Substitutions in a minibinder designed against a bacterial penicillinase repressor

The starting design was a 63-residue minibinder that laid two helices across a largely helical surface of a bacterial penicillinase repressor. All structures, and the effects of every sequence change, were computed rather than measured.

Target sequence: MPQLKESELEVLRILWEQGPQKPAEIQEQFAWIIENGTLRSVLRGLVESGHATREKQGKAYFYRASASKRNMLSKMFRRMADVFTGGSPAELITQLVQAEKLSPDEIEQLRQIAQDEPKRPKKKQRK

Starting design: SEREREEAADRQFLQAMLFADRAMTAARSVEGDTEEGRERRRLIFRAMIRYLLLMLSLLREES

Modelled complex:
């Protein structure tokens, strides 16, 4: 899975805090100066990766965050497993427990994160 | 207020995610065939634990 860039995270922060936004509104709220072409490339990548969705209203697109903190954490966890254990989330949990004193709650939450699938079951039933 | 707490937690989560992303980039670029590379990856792993636990704790606050 490709890594998340700082600009992608900043877009997600803005969308979490402000709700659906047009590109110009997102650009105005960036913590640094971002070129319009760069911002649009970032938005395209977020939509393609499933972290954001867009909806056309009139002649403008509004972007909405579709990635939750839980989804992002699950993706990061799987990326860690790829790098450190050759792709085994269960082995990563084992290494974490050996390296850190985790509470039973923390261990269970890690197991749930490791088992998360990228959503989505279909929104519509097949007829 | 609850809204202000949620916004602060979102910022902390994203900061931790950003640092974790940078660490993962560094880890992927390190060759594992040398002792130096293996040691660097171990150090990055330990840093990643702290970011992961922070993100996990911030996720718990929403439950």
């Amino acid at each position: 899975m490709p890594q998340l860039k700082e600009s992608e995270l900043e877009v997600l922060r803005i969308l979490w805090e402000q709700g659906p936004q047009k590109p110009a509104e997102i650009q105005e709220q960036f913590a640094w100066i971002i070129e319009n072409g760069t911002l649009r490339s970032v938005l395209r990548g977020l939509v393609e990766s499933g972290h954001a969705t867009r909806e056309k209203q009139g002649k403008a697109y509004f972007y909405r965050a579709s990635a939750s903190k839980r989804n992002m954490l699950s993706k990061m966890f799987r990326r860690m497993a790829d790098v450190f254990t050759g792709g085994s989330p269960a082995e990563l949990i084992t290494q974490l427990v050996q390296a850190e004193k985790l509470s039973p709650d923390e261990i269970e939450q890690l197991r749930q994160i490791a088992q998360d699938e990228p959503k989505r079951p279909k929104k519509k039933q097949r007829k | 207020s609850e809204r202000e707490r949620e916004e602060a937690a979102d910022r902390q989560f994203l900061q931790a995610m950003l640092f974790a992303d940078r660490a993962m980039t560094a880890a992927r670029s390190v060759e594992g065939d040398t002792e130096e590379g293996r040691e660097r990856r171990r150090l990055i792993f330990r840093a990643m634990i702290r970011y992961l636990l922070l993100m996990l704790s911030l996720l718990r606050e929403e439950s």

The binder's first helix ran from the target's Leu9 and Trp16 to its Met76 and Val83, with salt bridges to target Glu6, Lys69 and Arg79. The second covered a hydrophobic stretch including target Leu73, Met80, Phe84, Leu96 and Leu110. Each design was made from, and compared with, the best so far (the parent). All substitutions were in the binder.

Variant Phe13→Asp/Leu18→Tyr behaved in the prediction as a severely compromised binder. In the first helix, Phe13 had rested against target Trp16 and Lys69, and Leu18 against target Leu9. The variant could not be placed reliably, so the cost of trading an aromatic ring for a charge is only a plausible explanation.

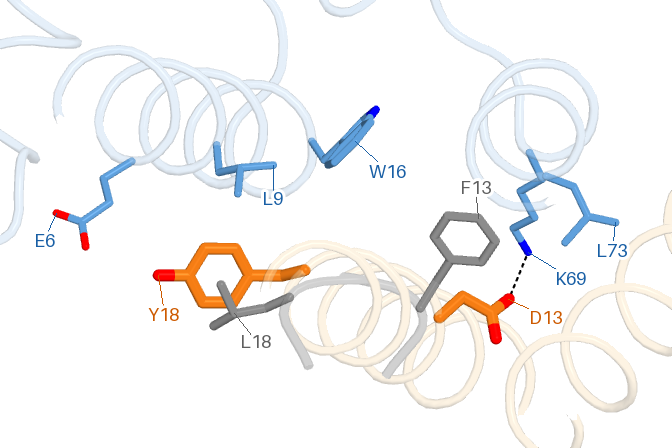
Phe13→Asp and Leu18→Tyr near target Leu9, Trp16 and Lys69, with old side chains gray, new ones orange and target residues blue. Throughout, dashed lines are the polar contacts of just the one model drawn; some don't hold up in repeat predictions, and the text doesn't count them.

Owing to Asp10→Asn and Met17→Gly, the modelled complex weakened. Asn10 kept a hydrogen bond to target Lys69 in place of the salt bridge. Gly17 lost methionine's contacts with target Leu9, Met72 and Met76, probably the greater cost, since glycine leaves hydrophobic surface uncovered and destabilizes helices.

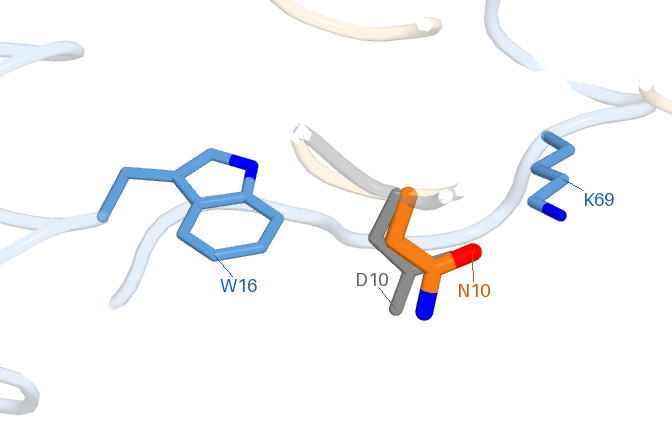
Asp10→Asn near target Trp16 and Lys69, with the parent laid onto the new pose.

The Arg41→Phe/Met48→Val variant was predicted to bind about as well as the parent, which was retained. In the second helix, Phe41 exchanged a hydrogen bond to the target's Val83 backbone for contact with its Phe84. Val48 still reached target Met80 and Phe84, suggesting that a shorter hydrophobic side chain sufficed.

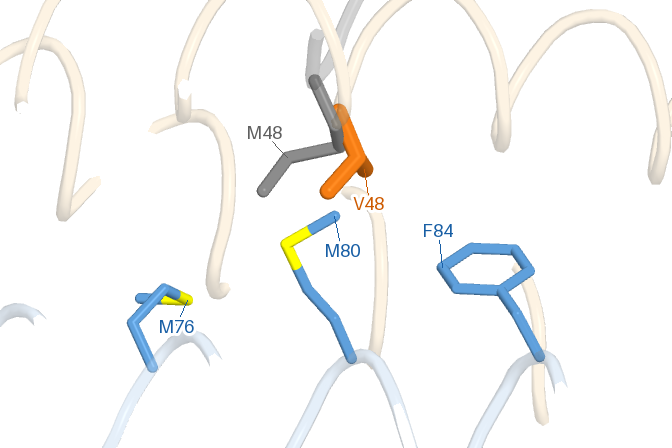
Met48→Val beside target Met76, Met80 and Phe84.

Variant Asp10→Met/Ile44→Val was modelled as a much poorer binder. Met10 lay against target Trp16 and Lys69 but could not form the salt bridge, while position 44 only grazed target Phe84 before and after. Leaving the lysine without this polar partner may have been responsible.

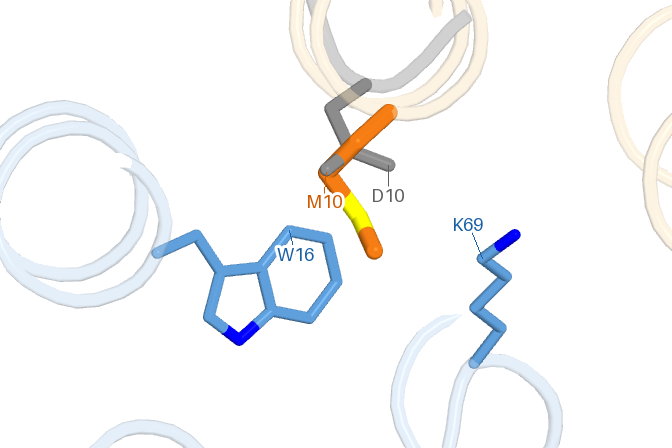
Asp10→Met beside target Trp16 and Lys69.

With Met17→Phe and Arg28→Ala, the predicted complex strengthened, and this design became the parent. Phe17 met the same target residues as methionine (Leu9, Met72 and Met76), perhaps filling the space better with its rigid ring. Ala28 largely withdrew from target Val83. New salt bridges joined binder Arg11 to target Glu10 and binder Asp21 to target Lys5.

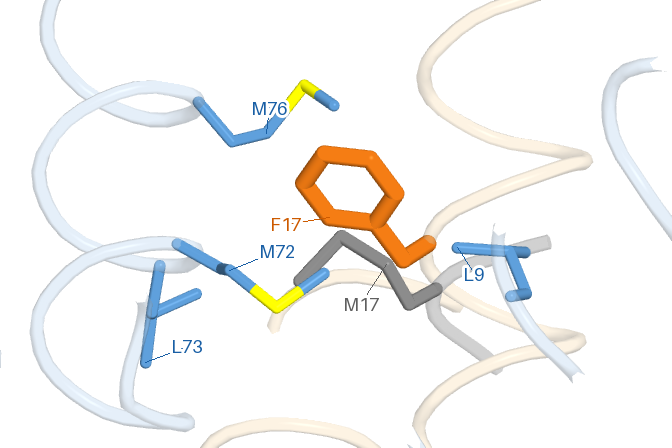
Met17→Phe among target Leu9, Met72, Leu73 and Met76.

The Leu14→Arg/Ala27→Arg variant was expected to bind far less avidly than the parent. Leu14 had nestled among target Leu9, Arg13 and Trp16, whereas Arg14 kept only Trp16. Arg27, like alanine, touched target Phe84. Both substitutions put charge against hydrophobic surface, and the first probably also faced repulsion from target Arg13.

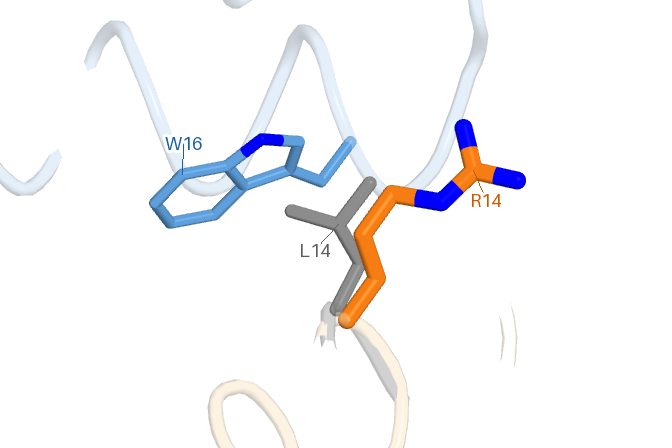
Leu14→Arg beside target Trp16, with the parent laid onto the new pose.

Variant Arg11→Asp/Leu14→Ile/Phe45→Trp/Met55→Phe behaved as a greatly compromised binder in the model. Asp11 lost the bridge to target Glu10, and Ile14 traded target Arg13 for Leu12. The bulkier Trp45 lost target Met80 and Leu92, suggesting a poorer fit, while Phe55 stayed against target Leu73. No single cause could be isolated.

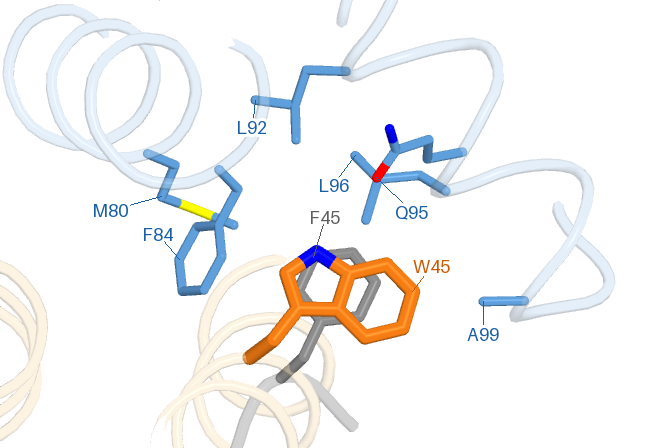
Phe45→Trp near target Met80, Phe84, Leu92, Gln95 and Leu96.

Owing to Glu7→Phe, Phe13→Leu, Leu14→Phe and Leu18→Ala, the computed complex weakened sharply. The original residues had lined the target's first helix and its Lys69, with binder Phe13 and Leu14 sharing target Trp16. No dependable binding arrangement emerged, so the new contacts could not be assessed.

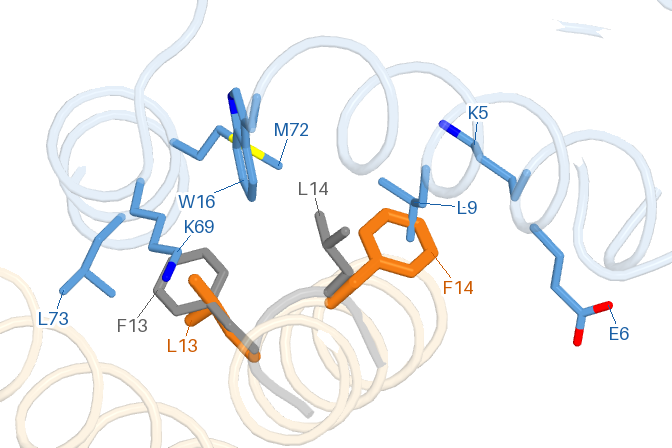
Leu14→Phe and Phe13→Leu near target Leu9, Trp16 and Lys69, with the variant laid onto the parent's pose.

The Glu7→Gln/Arg11→Met variant was predicted to bind less avidly than the parent. Gln7 removed a like-charge pairing with target Glu17. Met11 touched target Leu9 and Arg13 but gave up the bridge to Glu10, and binder Asp21 lost target Lys5. These losses may have outweighed the relief of repulsion.

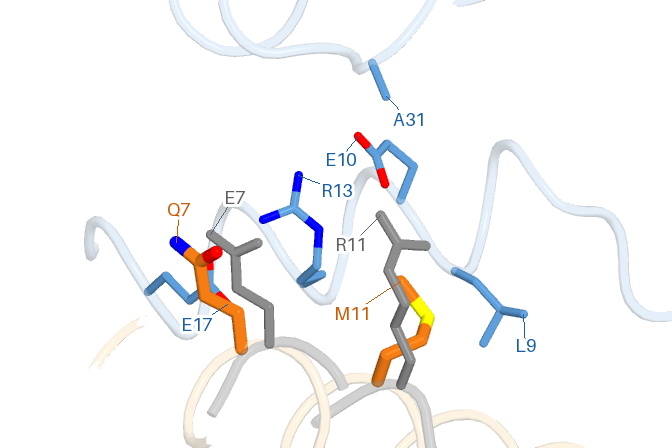
Arg11→Met and Glu7→Gln near target Leu9, Glu10, Arg13 and Glu17.

Variant Glu7→Tyr/Ala28→Trp was computed to be a much weaker binder. Tyr7 contacted target Arg13 instead of Glu17, and Trp28 leaned on target Val83. Binder Arg11 lost target Glu10 and Arg13, and binder Leu14 lost target Leu9, suggesting that the added bulk displaced the first helix.

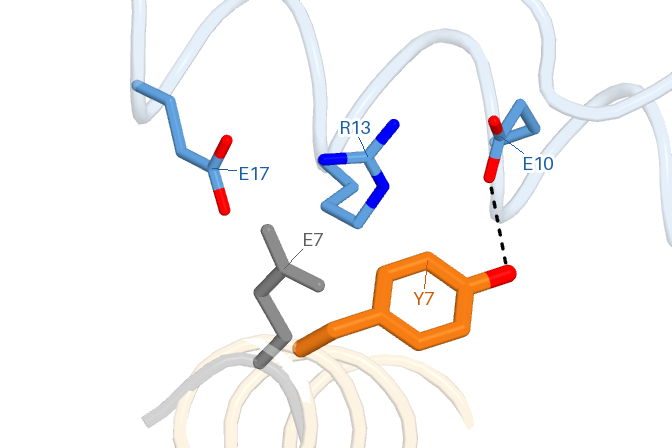
Glu7→Tyr near target Glu10, Arg13 and Glu17.

With Arg11→His and Glu62→Ser, the modelled complex weakened. His11 made no lasting contact where arginine had reached target Glu10 and Arg13, and Ser62, near the binder's C-terminus, hardly reached target Lys69. Both replacements were probably too short for these charged partners.

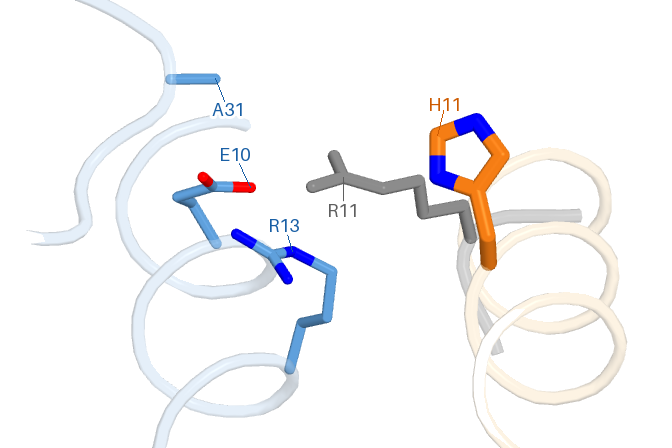
Arg11→His near target Glu10 and Arg13.

The Asp21→Gln variant was predicted to bind more avidly than the parent and replaced it. Aspartate had bridged target Lys5 and Arg79. Gln21 hydrogen-bonded to Arg79, to Gln3 and to the backbone of Leu4 in the target's N-terminal loop. Binder Phe17 gained target Leu4, and binder Thr25 bonded to Gln3. The longer, neutral amide apparently secured this loop, outweighing the lost salt bridges, including that of binder Arg11.

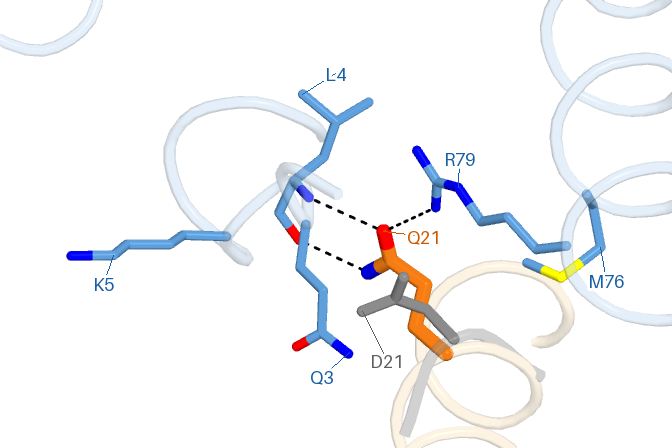
Asp21→Gln among target Gln3, Leu4, Lys5 and Arg79.

Variant Met24→Ile/Arg46→Asp behaved in the prediction as equivalent to the parent and was not kept. Ile24 preserved methionine's contacts with target Met76, Arg79, Met80 and Val83. Arg46 had only brushed target Ala99 and Glu100, so little was apparently lost when Asp46 made no stable contact.

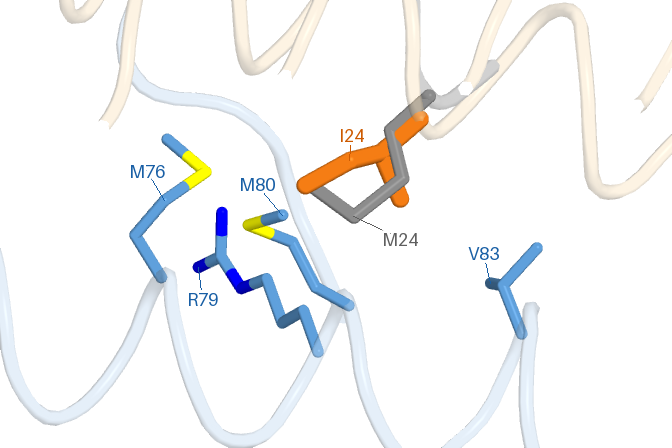
Met24→Ile among target Met76, Arg79, Met80 and Val83.

Owing to Leu14→Phe and Met55→Phe, the predicted complex weakened greatly. Phe14 lost target Leu9 and touched Leu12 instead, while Phe55 added target Met76 to Leu73. Every design that replaced Leu14 fared much worse, suggesting a site shaped for leucine, although that position was never changed alone.

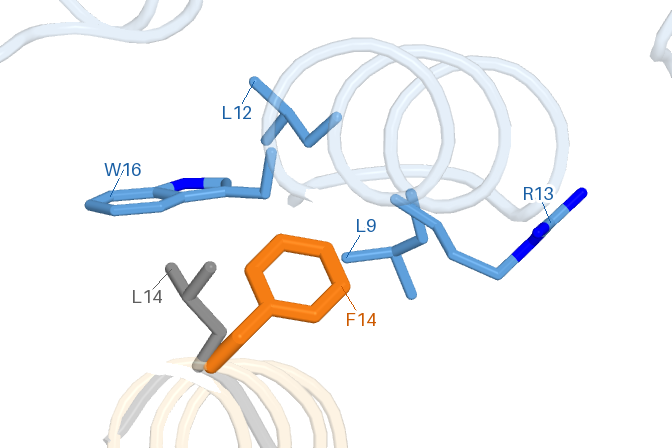
Leu14→Phe near target Leu9, Leu12, Arg13 and Trp16, with the parent laid onto the new pose.

The Gln21→Arg variant was expected to bind less avidly than the parent. Arg21 lost the hydrogen bonds to target Gln3, Leu4 and Arg79 and merely skimmed target His51 and Met76. Binder Phe17 also lost target Leu4 and Leu9. A long, positive side chain probably suited neither the loop nor the nearby target Arg79.

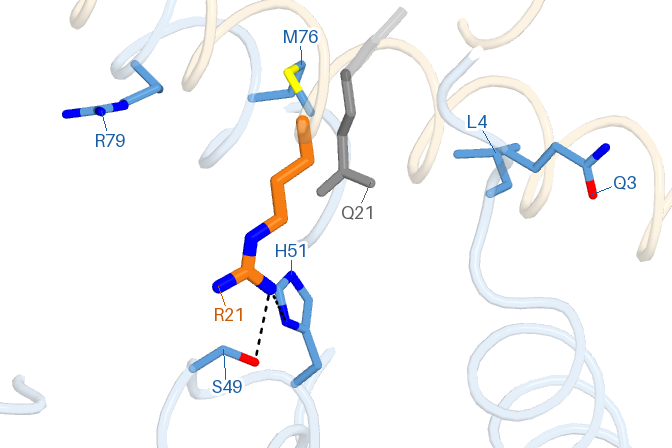
Gln21→Arg near target Gln3, Leu4, His51, Met76 and Arg79.

Variant Asp10→Gln/Phe17→Tyr was modelled as a binder equivalent to the parent, which was retained. Gln10 replaced the salt bridge to target Lys69 and the repulsion from target Glu17 with hydrogen bonds to both. Tyr17 kept target Leu9, Met72 and Met76 but lost Leu4. The effects may have been small or offsetting.

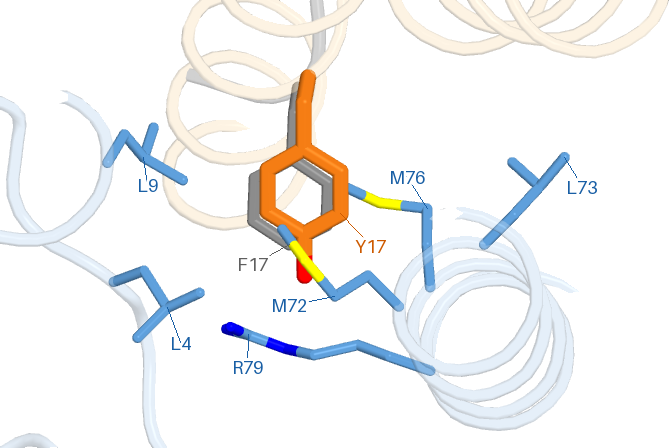
Phe17→Tyr among target Leu4, Leu9, Met72 and Met76.

With Asp10→Asn and Leu56→Met, the computed complex strengthened, and the design became the parent. Asn10 hydrogen-bonded to target Glu17 and Lys69, as an amide can both donate and accept. In the second helix, the longer Met56 left target Leu73, kept Glu106, Gln109 and Leu110, and gained Ile113 and a backbone hydrogen bond to Gln109. Either substitution could have contributed, and the earlier loss with Asn10 now seemed more attributable to Gly17.

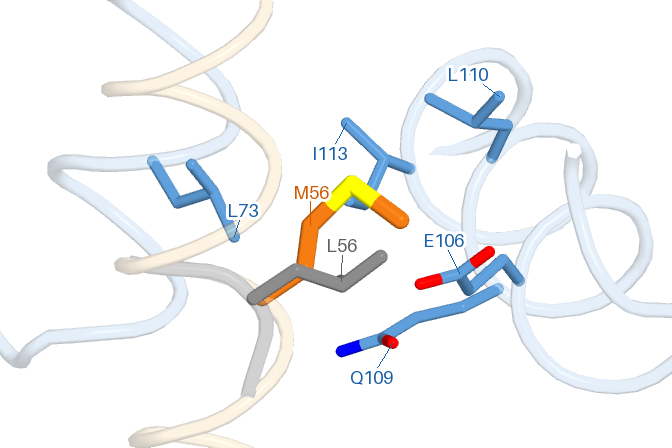
Leu56→Met near target Leu73, Glu106, Gln109, Leu110 and Ile113.

The Glu6→Arg/Met24→Ile/Arg41→Lys/Met48→Ile variant was predicted to bind more avidly than the parent and was kept. Arg6 lightly touched target Trp16 and Glu17, where glutamate had made no persistent contact. Ile24 added target Met76, and Ile48 retained target Met80 and Phe84. Lys41 kept the bond to the target's Val83 backbone and also lay against Val83 and Phe84. Closer packing may have helped, but no substitution could be credited individually.

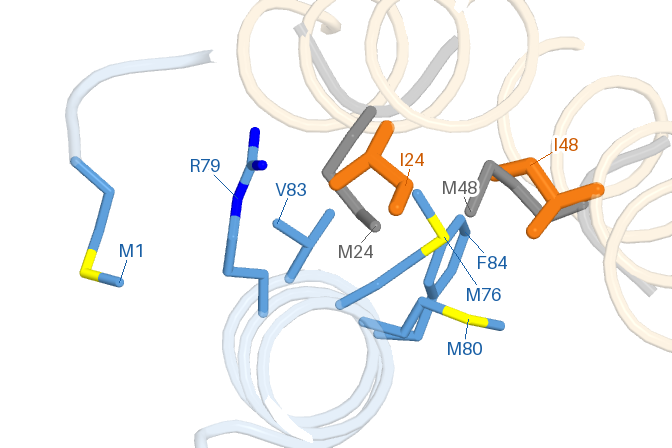
Met24→Ile and Met48→Ile near target Met76, Met80, Val83 and Phe84.

This design was the best overall and was predicted, with a confidently modelled interface, to bind far better than the start. It carried Glu6→Arg, Asp10→Asn, Met17→Phe, Asp21→Gln, Met24→Ile, Arg28→Ala, Arg41→Lys, Met48→Ile and Leu56→Met.

Final design: SERERREAANRQFLQAFLFAQRAITAAASVEGDTEEGRERKRLIFRAIIRYLLLMMSLLREES

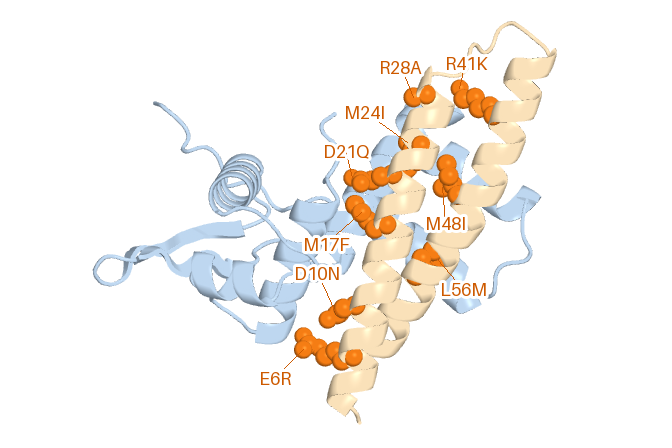
The final complex, with the target pale blue, the binder pale orange and side chains that differ from the start as orange spheres.

The predictions favored a hydrophobic binder face with polar edges. On the first helix, this meant leucine at 14 against target Leu9 and Trp16, an aromatic ring at 17 against target Met72 and Met76, and isoleucine or methionine at 24, with Phe13 and Leu18 retained. On the second, Phe45, an aliphatic residue at 48, Leu52, Met55 and Met56 covered the target from Leu73 and Phe84 to Ile113. At the edges, the predictions favored a polar partner at 10 for target Lys69 and, most clearly, glutamine at 21 for the target's N-terminal loop.

They disfavored arginine at 21. On the weaker evidence of combined substitutions, they also disfavored glycine at 17, methionine at 10, arginine at 27, larger rings at 28, 45 or 55, and replacement of binder Glu7, Arg11, Phe13, Leu14 or Leu18.